A glutamate stands on a helix of the bacterial twitching motility protein PilT, carrying a negative charge beside a patch of leucines, valines and alanine. That patch and its charged rim are the site for a minibinder of 65 residues.

The target sequence is: MAPPAVIDTNVLIAGLLARDPQSPPVRIVDGMLARNFRYLLSLPLLVEYRSVLLRARIRQLHGLGDAEIDGLLEALVANALLQEPIPTLDEDPPDPGDRHLWLLLGARPGALLVTGDTALLRNPPSFASVVSPATFIGLTSNLTP

The starting binder is: MKVKYMFIVIIRFLKSGDERNKVKIYIAESEEEVMKMAKKYFPDDFKNKDGIEVEIKAQQIEENQ

Modelled complex:
């Protein structure tokens, strides 16, 4: 019965880089890979995931090669609800670079955004909830083995 | 300068069963190139399986200004 989630790129990155297996971002990424909850992906979001994972500074931190990055993304797509974003929206997020997230949220009523970005947490759109990784983990009782 | 795309090839099973969708990502310049690579990678799925649907989605990945 949980609504589908949109997992912001910063949560994916934090989940891949964090050393603590109990941190909320790690538990979220593990849950995506285990299909513990429903999540949406759009093509723009997937491209952003890939672009950020390929940045030199980020590569230095995770150490994954191109094939390993693409394999991860393939697993995430296989478990995702692929969703076409809506074409336009009257509201803008604080950062224009995040507009694609709001277009995705607008395409599926009841979806929520999971993000570590405090600007988005403080300034949600009128039509969707925005929650922290810790809050999201509290909402989903079956994420931990 | 050649324009590159991220292609997602998705094989969906249209009948019941517990098989998950199969997904492969390619960085390529055309859908024709991608279909050639996908048929090599998933030969059994492309040969004789009834009840599948192949979906290809593409997103340009060259820097936009």
């Amino acid at each position: 019965m949980a609504p589908p989630a949109v997992i912001d790129t910063n949560v994916l990155i934090a989940g891949l880089l964090a050393r603590d297996p109990q941190s909320p971002p790690v538990r979220i990424v593990d849950g995506m890979l285990a299909r513990n909850f429903r999540y949406l992906l759009s093509l723009p979001l997937l491209v952003e995931y890939r672009s950020v994972l390929l940045r030199a500074r980020i590569r230095q931190l995770h150490g994954l090669g191109d094939a390993e990055i693409d394999g991860l993304l393939e697993a995430l797509v296989a478990n995702a609800l692929l969703q076409e974003p809506i074409p336009t929206l009257d509201e803008d997020p604080p950062d224009p670079g995040d507009r694609h997230l709001w277009l995705l949220l607008g395409a599926r009523p009841g979806a929520l955004l999971v993000t570590g970005d405090t600007a988005l947490l403080r300034n949600p759109p009128s039509f969707a909830s925005v929650v922290s990784p810790a809050t999201f983990i509290g909402l989903t009782s079956n994420l931990t083995p | 300068m050649k324009v590159k795309y991220m292609f997602i090839v998705i094989i969906r099973f249209l009948k019941s069963g517990d098989e998950r969708n199969k997904v492969k990502i390619y960085i390529a310049e055309s859908e024709e190139e991608v279909m050639k690579m996908a048929k090599k990678y998933f030969p059994d799925d492309f040969k004789n399986k009834d009840g599948i649907e192949v979906e290809i989605k593409a997103q340009q990945i060259e820097e936009n200004q």

All structures and effects described here come from computation, and none has been measured in an experiment.

The glutamate is the target's Glu74. At the start it meets Val23, Lys24 and Ile25 on the binder's second strand, while the first and third strands lie against the target's Leu43, Leu46 and Val47. Each trial is compared with the parent sequence, meaning the best design up to that point.

Q: The binder's Gln59, on the third strand, rests against the target's Leu43 and Val47, and Ile61 in the following loop also meets Val47. What do Gln59Arg and Ile61Met do together?

A: The design ranks worse, and the parent sequence stays. No reliable bound arrangement emerges, so there are no new contacts to read. A long, charged arginine may suit this hydrophobic surface poorly, but the trial cannot separate the two mutations.

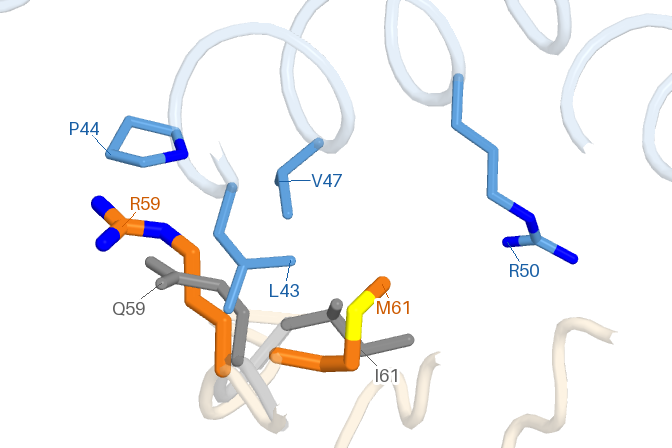
Gln59Arg and Ile61Met near the target's Leu43, Pro44, Val47 and Arg50, with old side chains gray, new ones orange and target residues blue. Only one of the repeated predictions is pictured each time, with dashes for its possible hydrogen bonds; some don't hold up in repeat predictions, and the text doesn't count them.

Q: Met6, on the binder's first strand, lies against the target's Leu46 and Val47. How does Met6Leu fare?

A: It is predicted to boost binding and enters the parent sequence. Leu6 keeps Val47, although both it and the binder's Ile8 lose their hold on Leu46. The contacts therefore do not explain the gain. One possibility is that leucine, being less flexible than methionine, gives up less freedom on binding.

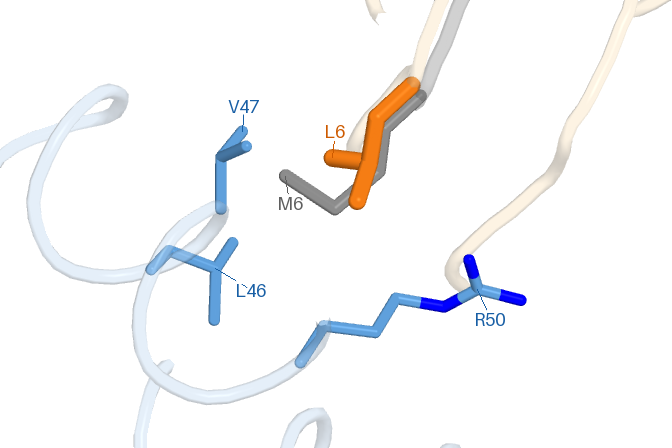
Met6Leu with the target's Leu46, Val47 and Arg50.

Q: The binder's Val23 nestles against Glu74, Val77 and Ala78 on the target helix. What follows from Val23Ser?

A: This trial ranks worse and is set aside. Ser23 retains only Val77, the binder's Lys24 loses its salt bridge to Glu74, and Ile61 parts from Val47. New contacts appear elsewhere, including a hydrogen bond from the binder's Asn21 to the Val77 backbone. They apparently cannot replace a branched, nonpolar side chain that both covers the helix and favors a strand.

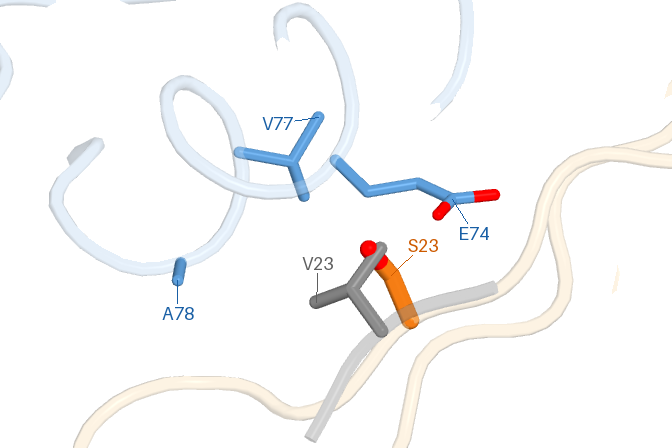
Val23Ser with the target's Glu74, Val77 and Ala78.

Q: The binder's Ala58 grazes the target's Leu43, and Gln59 now lies across Leu43, Pro44 and Val47. What about Ala58Glu with Gln59Glu?

A: The pair is predicted to diminish binding, and neither mutation is kept. Both glutamates touch the same target residues as their predecessors. The likely cost is in bringing negative charge against a nonpolar surface without a salt bridge to compensate, though either position could be responsible.

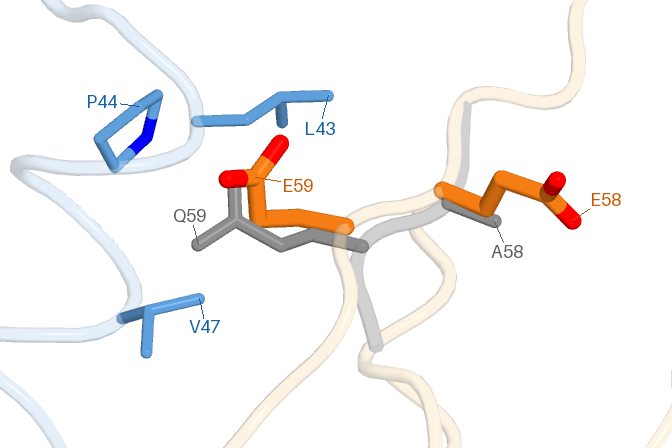
Ala58Glu and Gln59Glu with the target's Leu43, Pro44 and Val47.

Q: Ile8, on the binder's first strand, leans on the target's Leu43, while Gly17 sits in a loop with no lasting target contact. Where do Ile8Val and Gly17Pro leave the design?

A: It ranks better, and both mutations join the parent sequence. Val8 only brushes Leu43, Leu46 and Val77, Pro17 stays clear of the target, and the binder's Gln59 slips off Pro44. Nothing there plainly accounts for the gain. Proline may stiffen the loop, or the smaller valine may let the strand settle, but neither is tested alone.

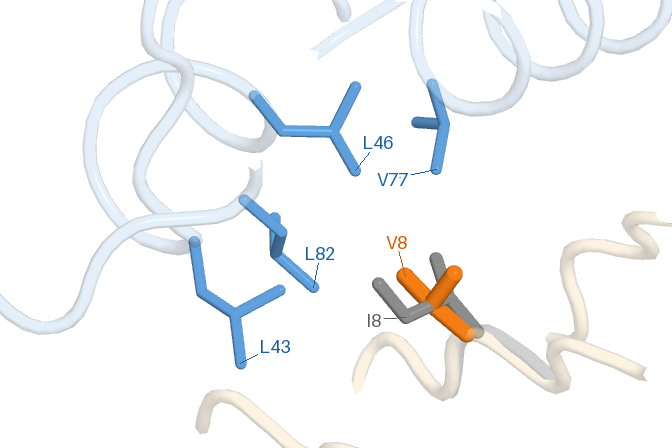
Ile8Val with the target's Leu43, Leu46, Val77 and Leu82.

Q: The binder's Gln59 is again touching Leu43 and Val47, and its Glu63 has no regular partner on the target. What is the effect of Gln59Phe with Glu63Leu?

A: The result ranks far worse, so the parent sequence stands. Phe59 keeps Leu43 but loses Val47, and Leu63 finds no partner. A rigid ring may fit badly where the slender glutamine lay, even on a hydrophobic surface. An exposed leucine at position 63 could also contribute.

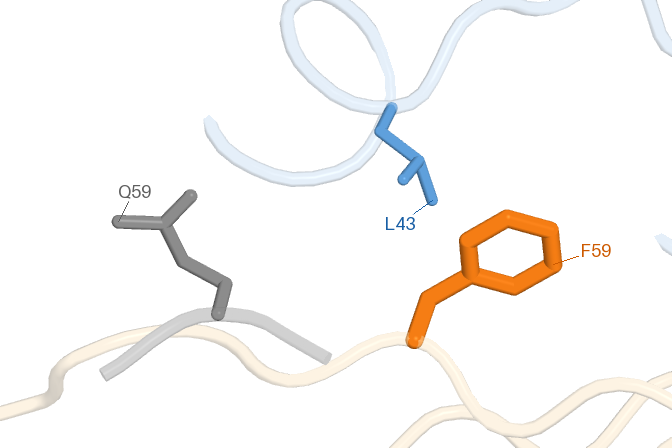
Gln59Phe beside the target's Leu43, with the old binder laid onto the new pose.

Q: Asn21, in the loop before the binder's second strand, makes only glancing contact with the target's Ala78. What does Asn21Pro do?

A: Predicted binding gets a boost, and the mutation is carried forward. Pro21 sits properly against Ala78, and the binder's Gln59 regains Pro44. Proline's nonpolar ring is a natural partner for the methyl group of alanine, and its restricted backbone may also hold the loop in a suitable shape.

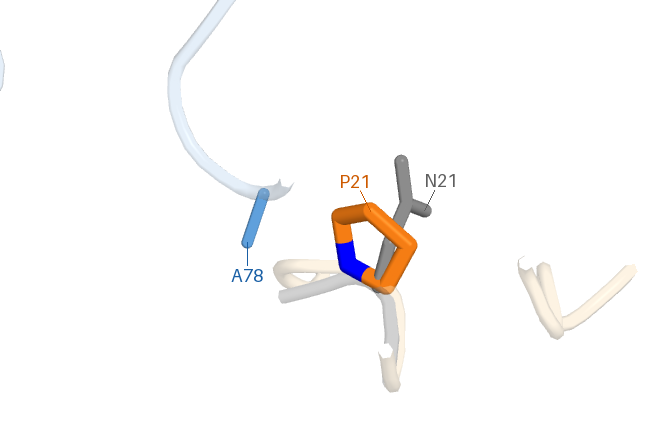
Asn21Pro with the target's Ala78.

Q: Phe13, on the binder's first strand, has no consistent contact with the target. How does Phe13Ser compare?

A: It ranks about the same and is not adopted. Ser13 is also away from the target, which probably explains why so large a change in size matters so little. The binder's Ile10 picks up the target's Leu82, with no evident benefit.

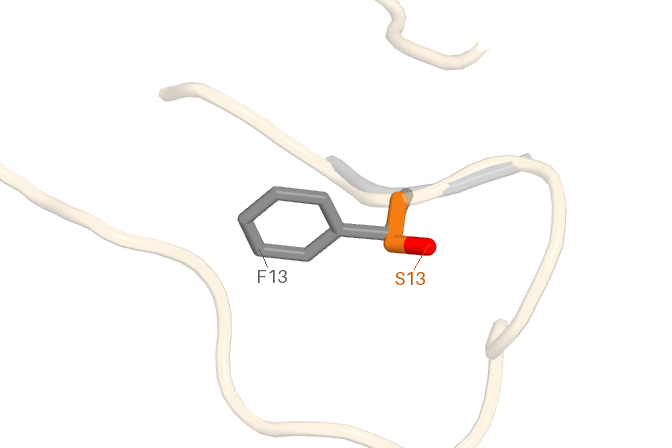
Phe13Ser, with no target residue close enough to be drawn.

Q: Lys4, in a loop near the binder's amino terminus, also lies off the interface. What comes of Lys4Leu?

A: The ranking is essentially unchanged, as is the parent sequence. Leu4 makes no steady contact either, so its hydrophobic side chain presumably has no target surface to cover.

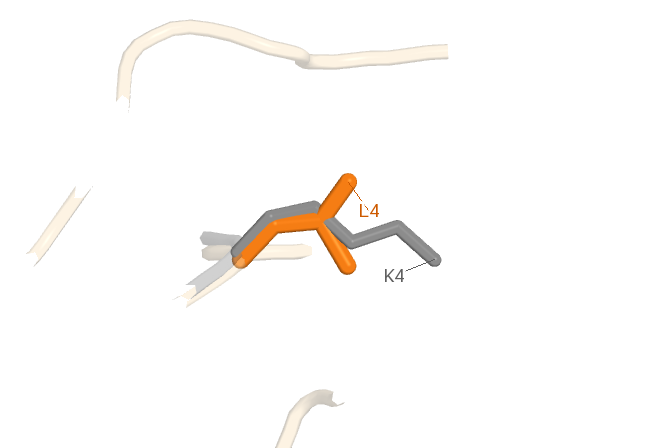
Lys4Leu, with no target residue near enough to show.

Q: The binder's Val23 still meets the target's Glu74, Val77 and Ala78. What happens with Val23Asn?

A: This mutation is predicted to diminish binding, and valine stays. Asn23 lies against Glu74 and Val77 and forms a hydrogen bond to the Glu74 backbone, but both it and the binder's Pro21 lose Ala78. Taken with serine, this suggests that nonpolar coverage of the helix is worth more here than an added hydrogen bond.

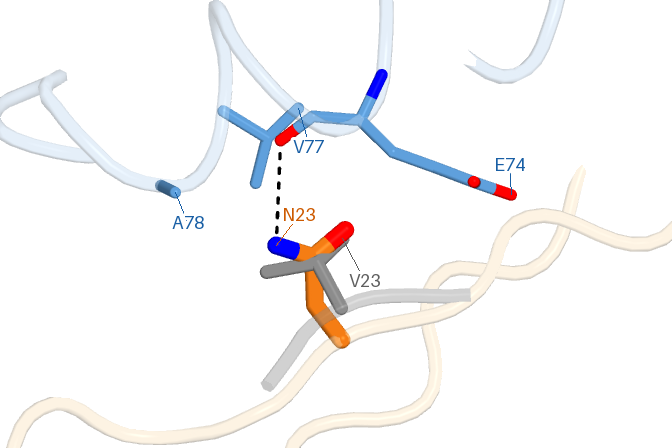
Val23Asn with the target's Glu74, Val77 and Ala78.

Q: The binder's Pro43, in its second helix, keeps no contact with the target. What is the outcome of Pro43Lys?

A: The two designs rank about level, and proline remains. Lys43 does not engage the target, so the added charge seems to have nothing to act on.

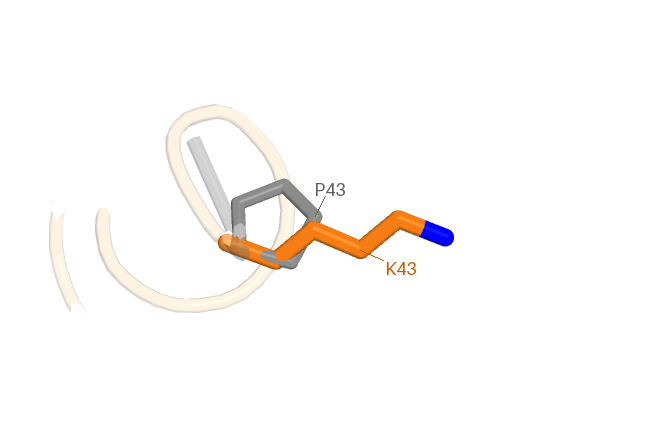
Pro43Lys, with no target residue within drawing range.

Q: The binder's Leu6 rests on the target's Val47, and Lys24 forms a salt bridge with Glu74. How do Leu6Thr and Lys24Met fare together?

A: They rank far worse and are discarded. The model no longer places the binder on the target with confidence. Threonine offers less nonpolar surface than leucine, and methionine has no charge to pair with glutamate, so two separate footholds may be weakened at once. Their shares of the loss are unknown.

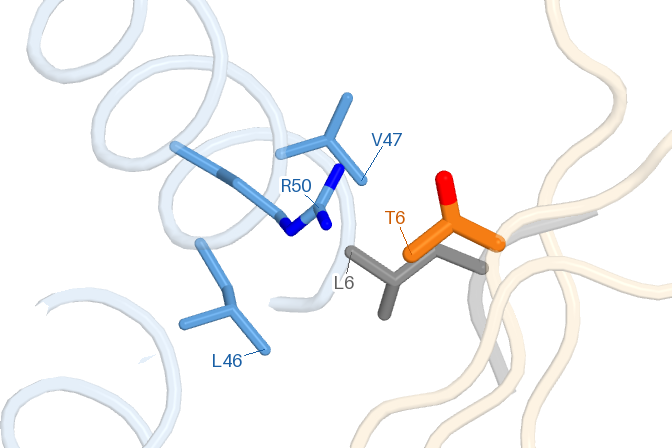
Leu6Thr with the target's Leu46, Val47 and Arg50.

Q: The binder's Arg20 forms a hydrogen bond to the target's Asn79 but sits near the like charge of Arg35, while Met1 is off the interface. What do Met1His and Arg20Ile bring?

A: Predicted binding hardly moves, and the parent sequence is retained. His1 remains free of the target, and Ile20 settles against Arg35 and Ala78. The new packing and the relief of repulsion may roughly offset the lost hydrogen bond.

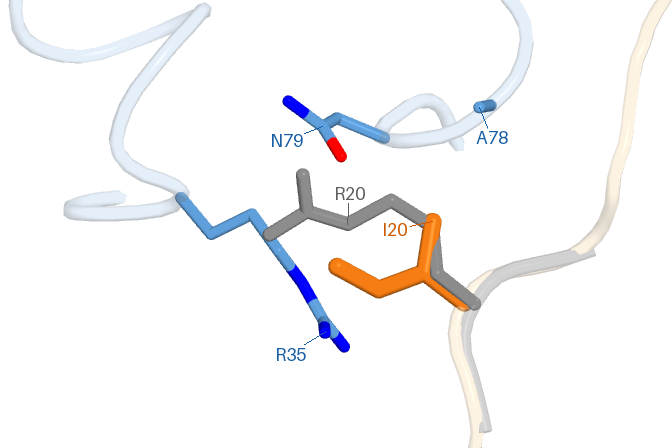
Arg20Ile with the target's Arg35, Ala78 and Asn79.

Q: The binder's Val3 has no steady target contact, and Arg20 still lies by Arg35 and Asn79. What if Val3Ile accompanies Arg20Ile?

A: Again the design ranks about the same, and neither mutation is taken up. Ile3 gains no partner, while Ile20 meets Arg35 and Ala78 as before. The same result with different companions suggests that position 20 accepts either arginine or isoleucine.

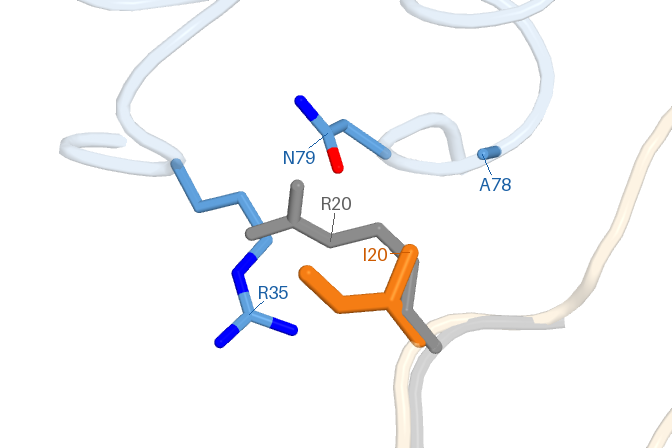
Arg20Ile in this pairing, with the target's Arg35, Ala78 and Asn79.

Q: The binder's Ile61 lies against the target's Val47. What does Ile61Met do by itself?

A: It leaves the ranking much as it was, and isoleucine stays. Met61 gives up Val47 and just reaches Arg50, so the original contact appears dispensable. This points toward Gln59Arg as the source of the loss in the first trial, although the parent sequence has changed since then.

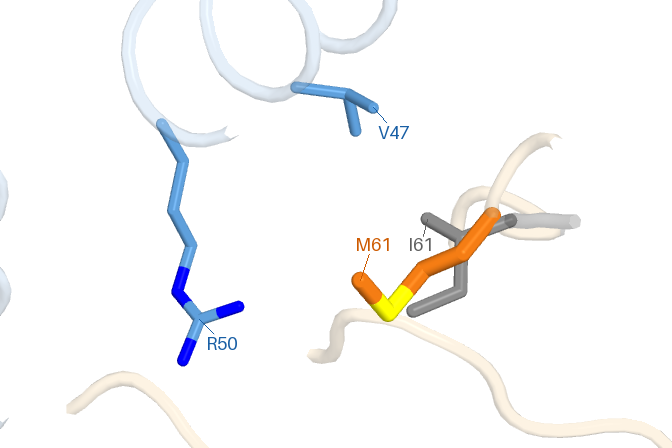
Ile61Met with the target's Val47 and Arg50.

Q: The binder's Lys24 pairs its positive charge with the target's Glu74. What is the effect of Lys24Gln?

A: The design ranks worse, so lysine is kept. Gln24 only skims Glu74, and the salt bridge is gone. Since glutamine is long and polar but neutral, the charge itself probably matters, which also fits the loss in the trial containing Lys24Met.

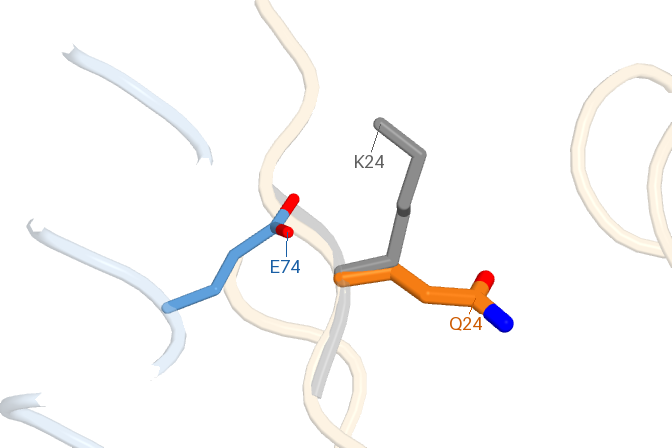
Lys24Gln with the target's Glu74.

Q: The binder's Ser30, in a loop, and Glu31, in its first helix, both lack stable target contacts. What results from Ser30Thr with Glu31Lys?

A: There is no appreciable change in rank, and the parent sequence stays. Neither new residue engages the target, which probably makes even a charge reversal tolerable. The binder's Ile10 again picks up Leu82 without improving the outcome.

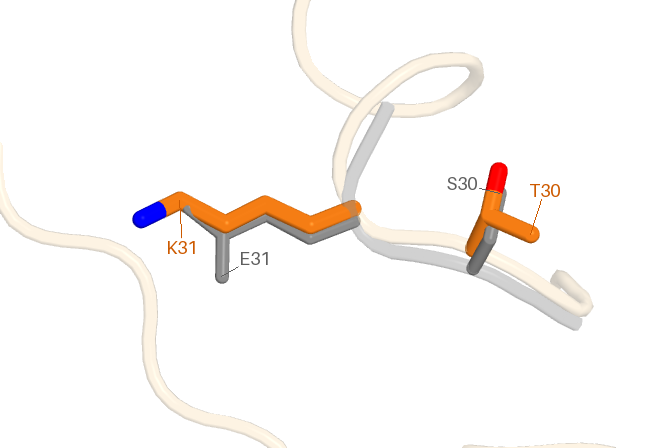
Ser30Thr and Glu31Lys, with no target residue close enough to be drawn.

The best design overall carries Met6Leu, Ile8Val, Gly17Pro and Asn21Pro. It ranks far better than the start, and its interface is predicted with confidence.

Its sequence is: MKVKYLFVVIIRFLKSPDERPKVKIYIAESEEEVMKMAKKYFPDDFKNKDGIEVEIKAQQIEENQ

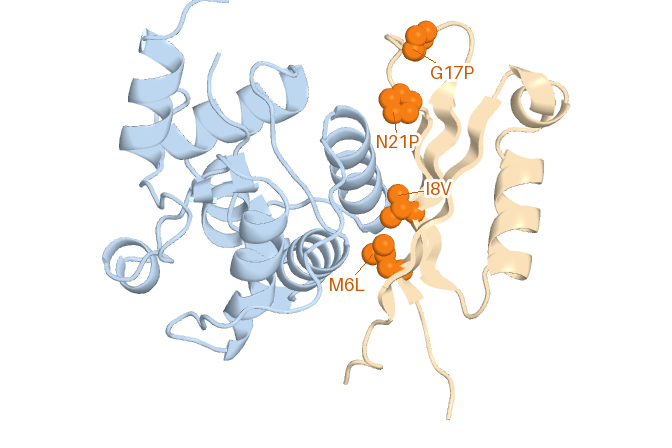
The whole final complex, with the target pale blue, the binder pale orange and side chains that differ from the start as orange spheres.

The predictions favor a binder whose second strand lies along the target helix bearing Glu74. That calls for a compact nonpolar valine at binder position 23 against Val77 and Ala78, a positive lysine at 24 for Glu74, and a proline at 21 against Ala78. The binder's Ile25 meets Leu73 and Glu74, Ile27 meets Arg50, and Lys57 meets Leu43 and Leu82, though none of these is varied.

Around the target's Leu43, Pro44 and Val47, the predictions favor leucine over methionine at binder position 6 and a slim, neutral glutamine at 59. Valine at 8 and proline at 17 are supported only as a pair. Positions 20 and 61 tolerate the nonpolar replacements tried, and mutations confined to positions off the interface make little difference. The things to avoid are polar side chains at 23, loss of the charge at 24 and, on evidence from paired mutations only, threonine at 6 or a charged or aromatic residue at 59.